The target is phenylalanine--tRNA ligase subunit alpha from Hymenobacter, possibly a single domain of it.

Target sequence: MAEEAKERTLLQRVLDTLPRNHTVLKDAQQALAAKGTEVTRGALYEVIKGRSKKPELMEAILDAAEATKARTAALEARAQKLADQ

Starting minibinder sequence: MEEEKLTKEEEKEVDKILDKMADEIANPGKGPKVLKEVVKKVKKIKSKKFLKRAAKLIKEIEETKRFLTKHIALQELAYALVRQEIIEKRNQ

A model of the two together, with the target as the first chain:
């Protein structure tokens, strides 16, 4: 299913839903480093494109994406509350 | 066939360059300018293997309509470029 480069992987689709100023790759790289796993940015691109299957890296990217979505949603809710006052 | 490895310090410097580029691309309208600058540098690279890879990435960037997909592909191209520039400087 995701064997060819012409379709976006699930990770790429997730990243496409984020704010344009997101820092998910940097965040994932930093989180992995904090756990003692040093990875290059290139290793993350390989996982995002489906050329490499490394569950720890995939998990770190997904965790960073979820955190980004949670921050965005919390800010929107806060702004909505203030606007409704 | 495999790409030459960079030191960990070189990879960190590459990451710093990419973070700065990602910040620039996030500004509306800056993506095409960054792409132009990257393509200009790509043309100076001697490695034919790299040039074939870069052409595929440039085509991907140009064909995709989705901003964030373009953004990630441009970052991948920039990563490959900066790595290749370091490799070619070492080999001169």
């Amino acid at each position: 299913m995701a064997e060819e480069a012409k379709e976006r992987t699930l990770l790429q689709r997730v990243l496409d839903t984020l704010p344009r100023n997101h820092t998910v790759l940097k965040d994932a790289q930093q989180a992995l480093a904090a756990k003692g796993t040093e990875v290059t940015r290139g290793a993350l691109y390989e996982v995002i494109k489906g050329r490499s299957k490394k569950p720890e890296l995939m998990e770190a990217i997904l965790d960073a994406a979820e955190a980004t979505k949670a921050r965005t949603a919390a800010l929107e809710a806060r702004a909505q509350k203030l606007a409704d006052q | 066939m495999e790409e030459e490895k960079l030191t960990k310090e070189e990879e960190k410097e590459v990451d710093k360059i990419l973070d700065k580029m990602a910040d620039e691309i996030a500004n509306p309208g800056k993506g095409p300018k960054v792409l132009k600058e990257v393509v200009k540098k790509v043309k100076k690279i001697k490695s034919k293997k790299f040039l074939k890879r870069a052409a595929k990435l440039i085509k991907e960037i140009e064909e995709t309509k989705r901003f964030l997909t373009k953004h990630i592909a441009l970052q991948e191209l920039a990563y490959a470029l900066v790595r290749q520039e370091i490799i070619e400087k070492r080999n001169q």

All structures and binding effects here are model predictions and may differ from what experiments would show.

## Mutant 1

Predicted binding after D15E/A26W is reduced relative to the parent sequence (the best design so far, initially the starting one). In the parent's first helix, D15 hydrogen-bonds to target Q29 and A26 rests against target N21. The larger side chains may fit poorly, but the mutant has no reliable pose in which to check this.

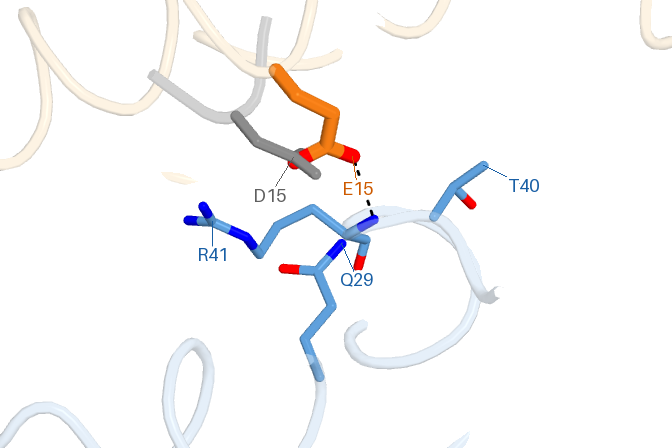
D15E near target Q29, T40 and R41, with the old side chain gray, the new one orange and target residues blue. In every panel, a dashed line is a polar contact in that particular model; the text counts only contacts that most of the models share.

## Mutant 2

Introduced into the binder, D15W/D19Y/A26Y/L57W is a large predicted setback. Aromatic rings replace the Q29 hydrogen-bond partner and D19, which lies against target K26 and forms a salt bridge with target R41. Binder L57 only grazes target K49. Lost polar pairing and added bulk are plausible causes, although the complex cannot be modelled confidently.

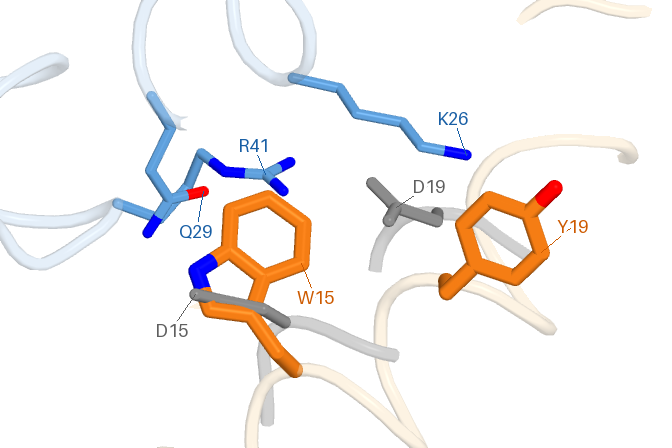
D19Y and D15W, laid onto the parent's pose, with target K26, Q29 and R41.

## Mutant 3

With D19G/E76L, the binder is expected to hold the target more loosely. E76, in the fourth helix, normally packs against target Y45 and pairs with target K49 and R51. Neither glycine nor leucine can form a salt bridge, which may explain the decline, though the mutant's placement is uncertain.

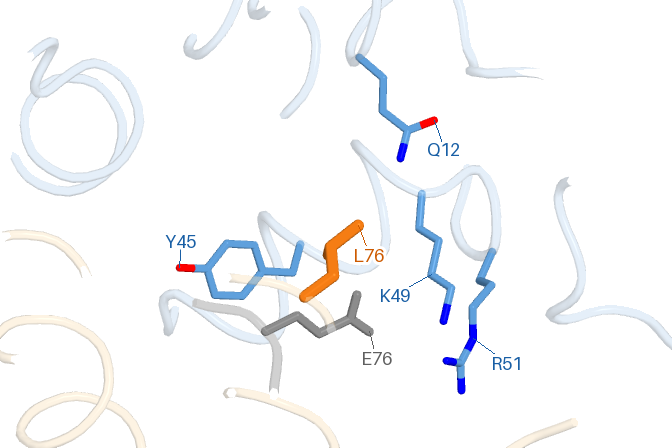
E76L with target Q12, Y45, K49 and R51.

## Mutant 4

When D19L/R66A is introduced, predicted affinity falls sharply, and no dependable pose emerges. Alanine removes a positive loop residue from beside target R8, easing repulsion but giving up packing. Leucine again removes the partner of target R41, so loss of D19 is a recurring suspect.

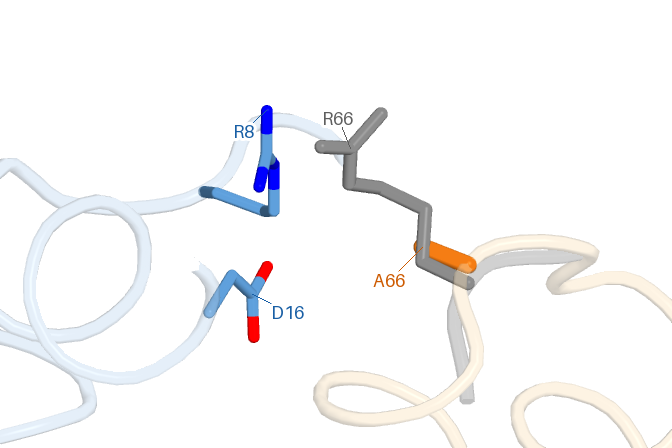
R66A, laid onto the parent's pose, with target R8 and D16.

## Mutant 5

Computed binding after E11V/L57M/Q75E/Y79D is reduced. Binder E11 and L57 are peripheral, whereas Q75 contacts target Y45 and Y79 covers target R41, G42 and Y45. A short, charged aspartate probably cannot replace that broad aromatic surface, but the new contacts are unresolved.

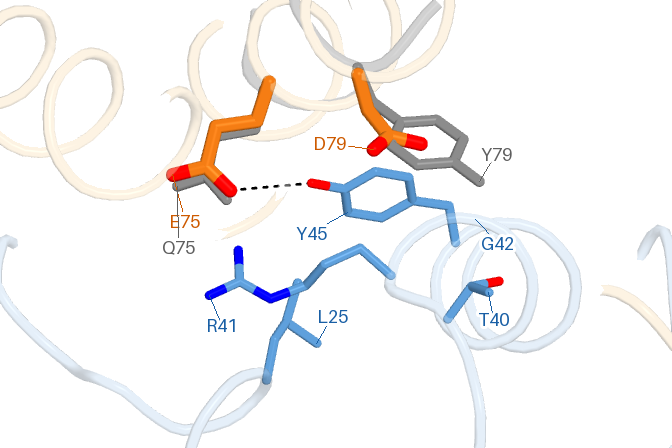
Q75E and Y79D with target L25, T40, R41, G42 and Y45.

## Mutant 6

A26D/F67Q is a predicted setback for binding. The parent sets A26 and F67 against target loop residues N21 and R20, respectively. Making both polar may weaken this packing, although the model does not settle on a bound arrangement.

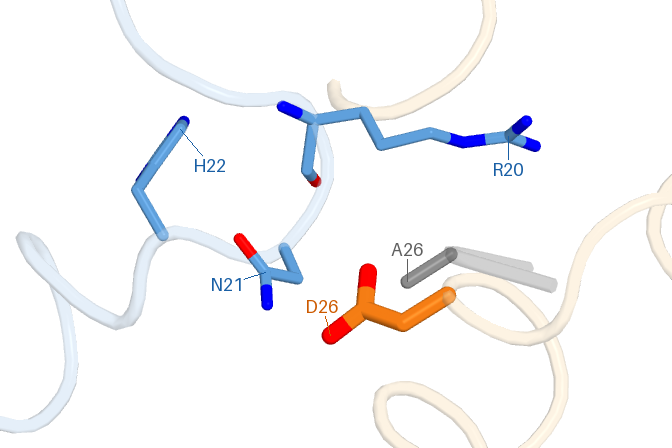
A26D with target R20, N21 and H22.

## Mutant 7

With D15T/L68T, the binder is predicted to bind about as before. T15 loses the hydrogen bond and only brushes target Q29 and R41. T68, in the fourth helix, stays against target D16 but leaves R20. Neither lost contact appears essential, and the parent sequence is retained.

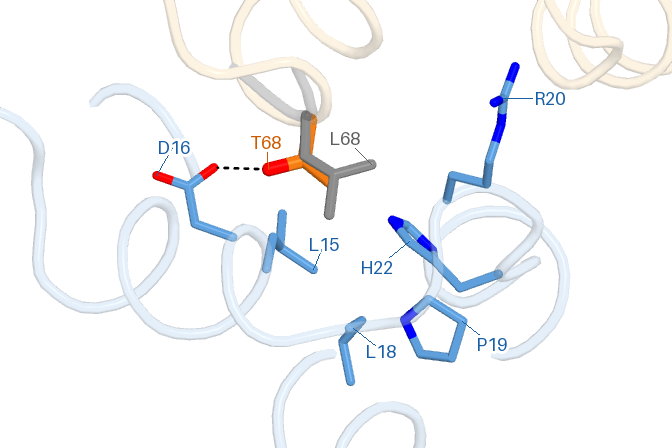
L68T with target L15, D16, L18, P19, R20 and H22.

## Mutant 8

When K33E/R66Q is introduced, predicted affinity rises. Q66 packs against target R8 and D16 without placing a positive charge beside R8, a plausible source of the gain. Elsewhere, binder T69 reaches target R8, I72 meets Y45, and Y79 hydrogen-bonds to the G42 backbone. Position 33 makes no lasting contact before or after, though its charge reversal could contribute. This mutant becomes the parent sequence.

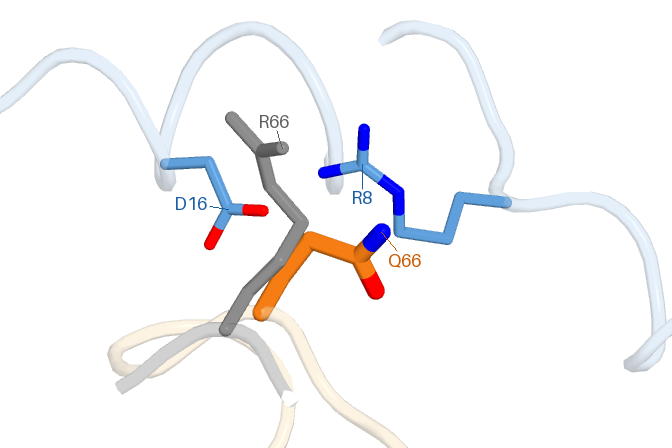
R66Q with target R8 and D16.

## Mutant 9

Predicted binding after L68N/T69S/H71R/Q75E is greatly improved. Where leucine offered only packing, N68 hydrogen-bonds to the backbone of target L15 and L18. R71 reaches the backbone of target R20 and H22 and packs on H22, whereas histidine had no steady partner. S69 preserves the hydrogen bonds to target D16, and E75 stays against Y45.

Target L18, R20 and H22 lie in a loop, where backbone groups are often free to take polar partners. Satisfying them probably drives the gain, although no replacement is tested alone. All four are carried forward.

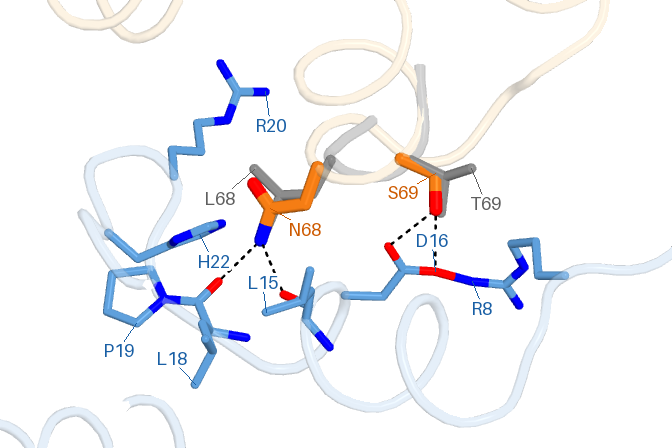
L68N and T69S with target R8, L15, D16, L18, P19, R20 and H22.

## Mutant 10

Introduced into this binder, Q66N/N68E is a predicted setback. N66 gains a hydrogen bond to target D16, and E68 gains one to H22. However, the backbone bonds from position 68 disappear, S69 loses its bonds to D16, and R71 shifts from the H22 backbone to its side chain. Glutamate lacks asparagine's amide donor and brings negative charge near D16, which may disturb the network.

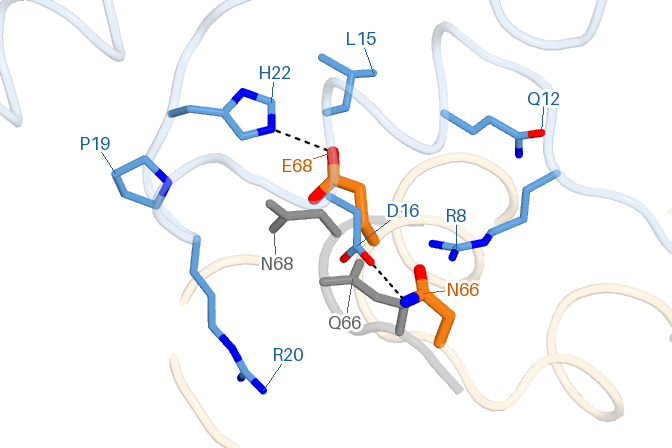
N68E and Q66N with target R8, Q12, L15, D16, P19, R20 and H22.

## Mutant 11

With A26V/R71K/A73M/E76K, the binder is expected to bind much more loosely. K71 hardly reaches target R20 and H22, suggesting that lysine cannot reproduce arginine's multiple hydrogen bonds. K76 pairs with target E46 but forfeits the K49 and R51 salt bridges and faces R51 with like charge. V26 still contacts target N21, M73 finds no steady partner, and Y79 loses its bond to G42.

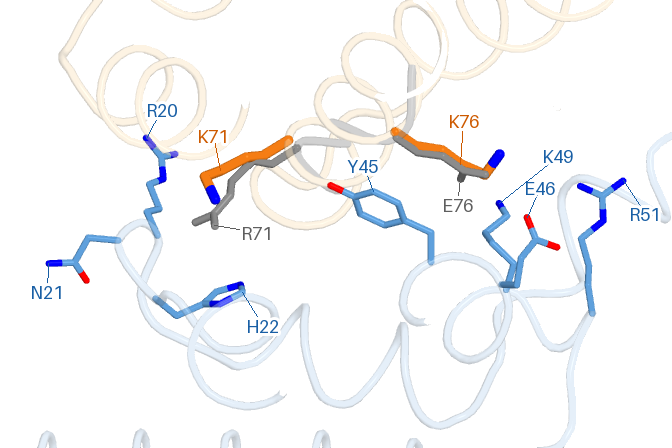
E76K and R71K with target R20, N21, H22, Y45, E46, K49 and R51.

## Mutant 12

When G31L/R53K is introduced, predicted affinity rises. These positions, in the binder's second and third helices, make no steady target contact in either parent or mutant, so the contacts do not explain the gain. Leucine favors a helix more than glycine does and might stabilize the fold. Both replacements enter the parent sequence.

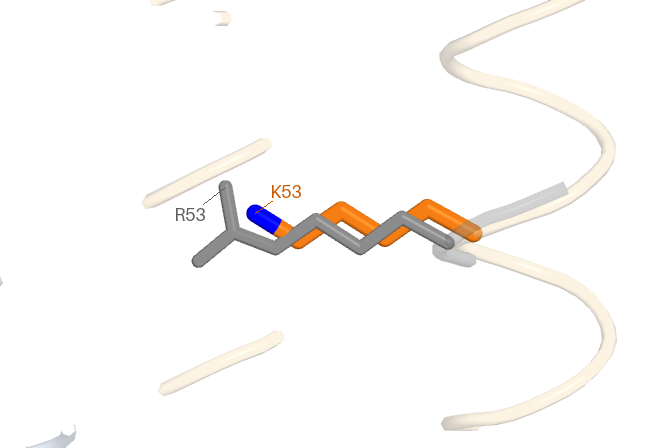
R53K, with no target residue close enough to be drawn.

## Mutant 13

Computed binding after L18I/A26Q/R71H/A73Y is greatly reduced. Returning to H71 removes the backbone bonds to target R20 and H22, while I18 loosens the packing on target R41. Q26 gains a hydrogen bond to the R20 backbone and Y73 gains one to target Q12, but these evidently do not compensate. The result again points to a role for binder R71.

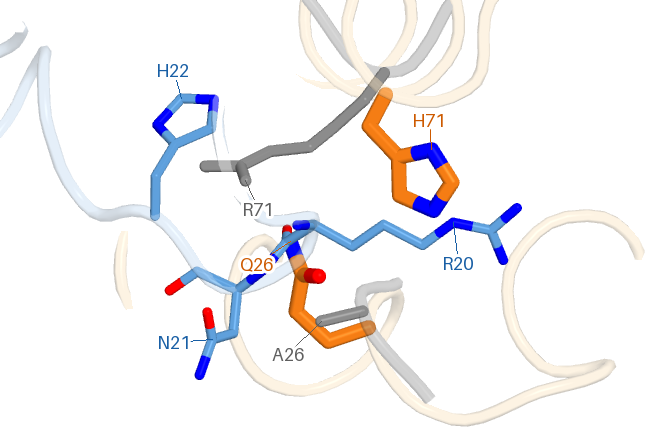
A26Q and R71H with target R20, N21 and H22.

## Mutant 14

D15E/L57E is a predicted setback for binding. E15 keeps the hydrogen bond to target Q29 and adds packing and a backbone hydrogen bond at R41. E57 gives up a marginal contact with target K49, and Q66 loses R8. These contacts do not clearly explain the decline, though replacing leucine with a charged residue might unsettle the binder's third helix.

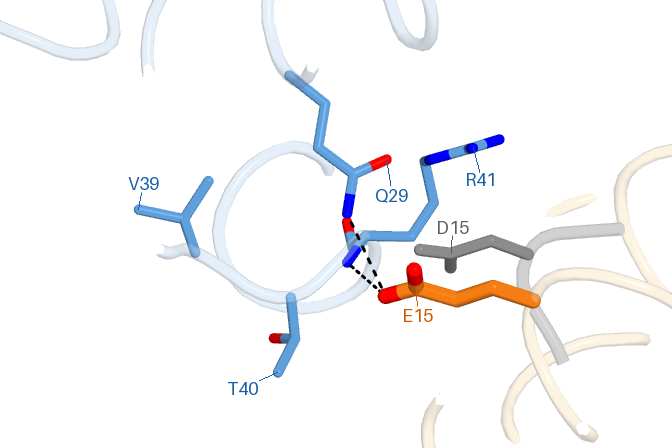
D15E with target Q29, V39, T40 and R41.

## Mutant 15

With Q66W/F67K, the binder is predicted to bind more loosely. W66 contacts target R8 but no longer D16. K67 stays against target R20 and bonds to the L18 backbone, yet it replaces a ring suited to arginine packing with a positive charge. Binder P28 and N68 gain contacts while I72 loses target L25, so the cause may be spread across the site.

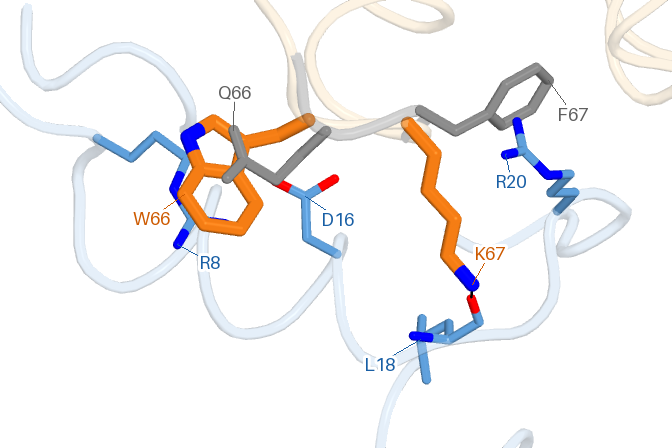
Q66W and F67K with target R8, D16, L18 and R20.

## Mutant 16

When K56Q/N68M is introduced, predicted affinity falls. Position 56 has no steady target contact either way. M68 spreads across target L15, D16, R20 and H22 but cannot make asparagine's bonds to the L15 and L18 backbone. Binder N27 gains a bond to target R20, and I72 loses L25. Broader packing at position 68 seems a poor substitute for hydrogen bonding.

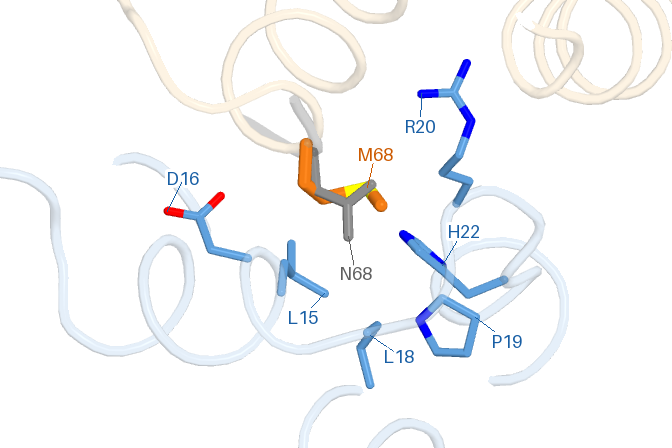
N68M with target L15, D16, L18, P19, R20 and H22.

## Mutant 17

Predicted binding after D15Y/L18P/S69D/A73G is greatly reduced, and the mutant cannot be placed with confidence. Proline and glycine tend to destabilize helices, and binder L18 normally packs on target R41. D69 would set a negative charge against target D16, while Y15 replaces the Q29 partner with a bulky ring. Any of these could contribute.

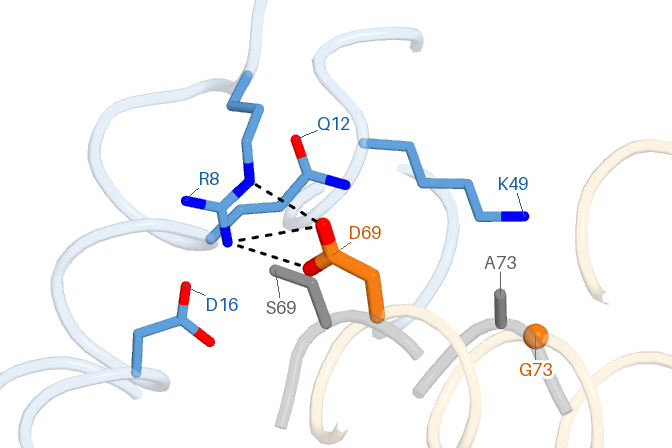
S69D and A73G with target R8, Q12, D16 and K49.

## Final design and target preferences

The best design is mutant 12, which carries G31L/K33E/R53K/R66Q/L68N/T69S/H71R/Q75E. It has a confidently modelled interface and is predicted to bind far better than the starting design.

Final sequence: MEEEKLTKEEEKEVDKILDKMADEIANPGKLPEVLKEVVKKVKKIKSKKFLKKAAKLIKEIEETKQFNSKRIALEELAYALVRQEIIEKRNQ

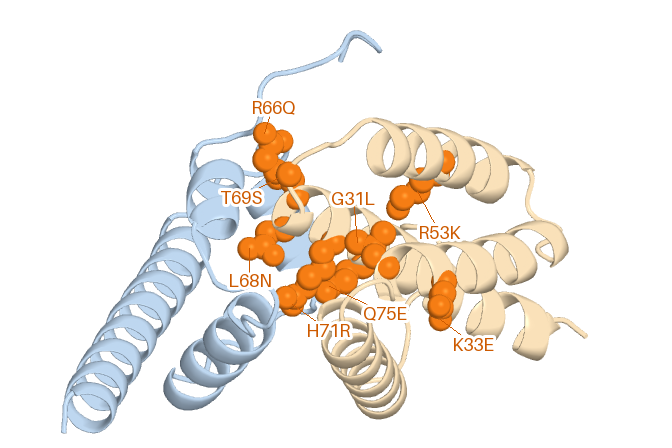
The final complex, with the target pale blue, the binder pale orange and side chains that differ from the start as orange spheres.

The predictions favor hydrogen-bond donors along the target backbone from L15 to H22, supplied by asparagine at binder position 68 and arginine at 71. Beside them, they favor neutral glutamine at 66 near target R8, a hydroxyl side chain at 69 for target D16, and phenylalanine at 67 against R20.

Elsewhere, the favored designs keep acidic binder residues opposite basic target ones: D19 for R41, E60 for K49, and E76 for K49 and R51. Binder L18 packs on target R41, while I72, E75 and the aromatic Y79 gather around target Y45. Position 26 appears best left as alanine, and position 15 accommodates a short polar side chain.

The predictions argue against removing these salt bridges, exchanging N68 or R71 for residues that lose the backbone bonds, adding bulk at 15 or 26, and placing helix breakers at the interface. Because every mutant combines replacements, these preferences are inferred from patterns across mutants.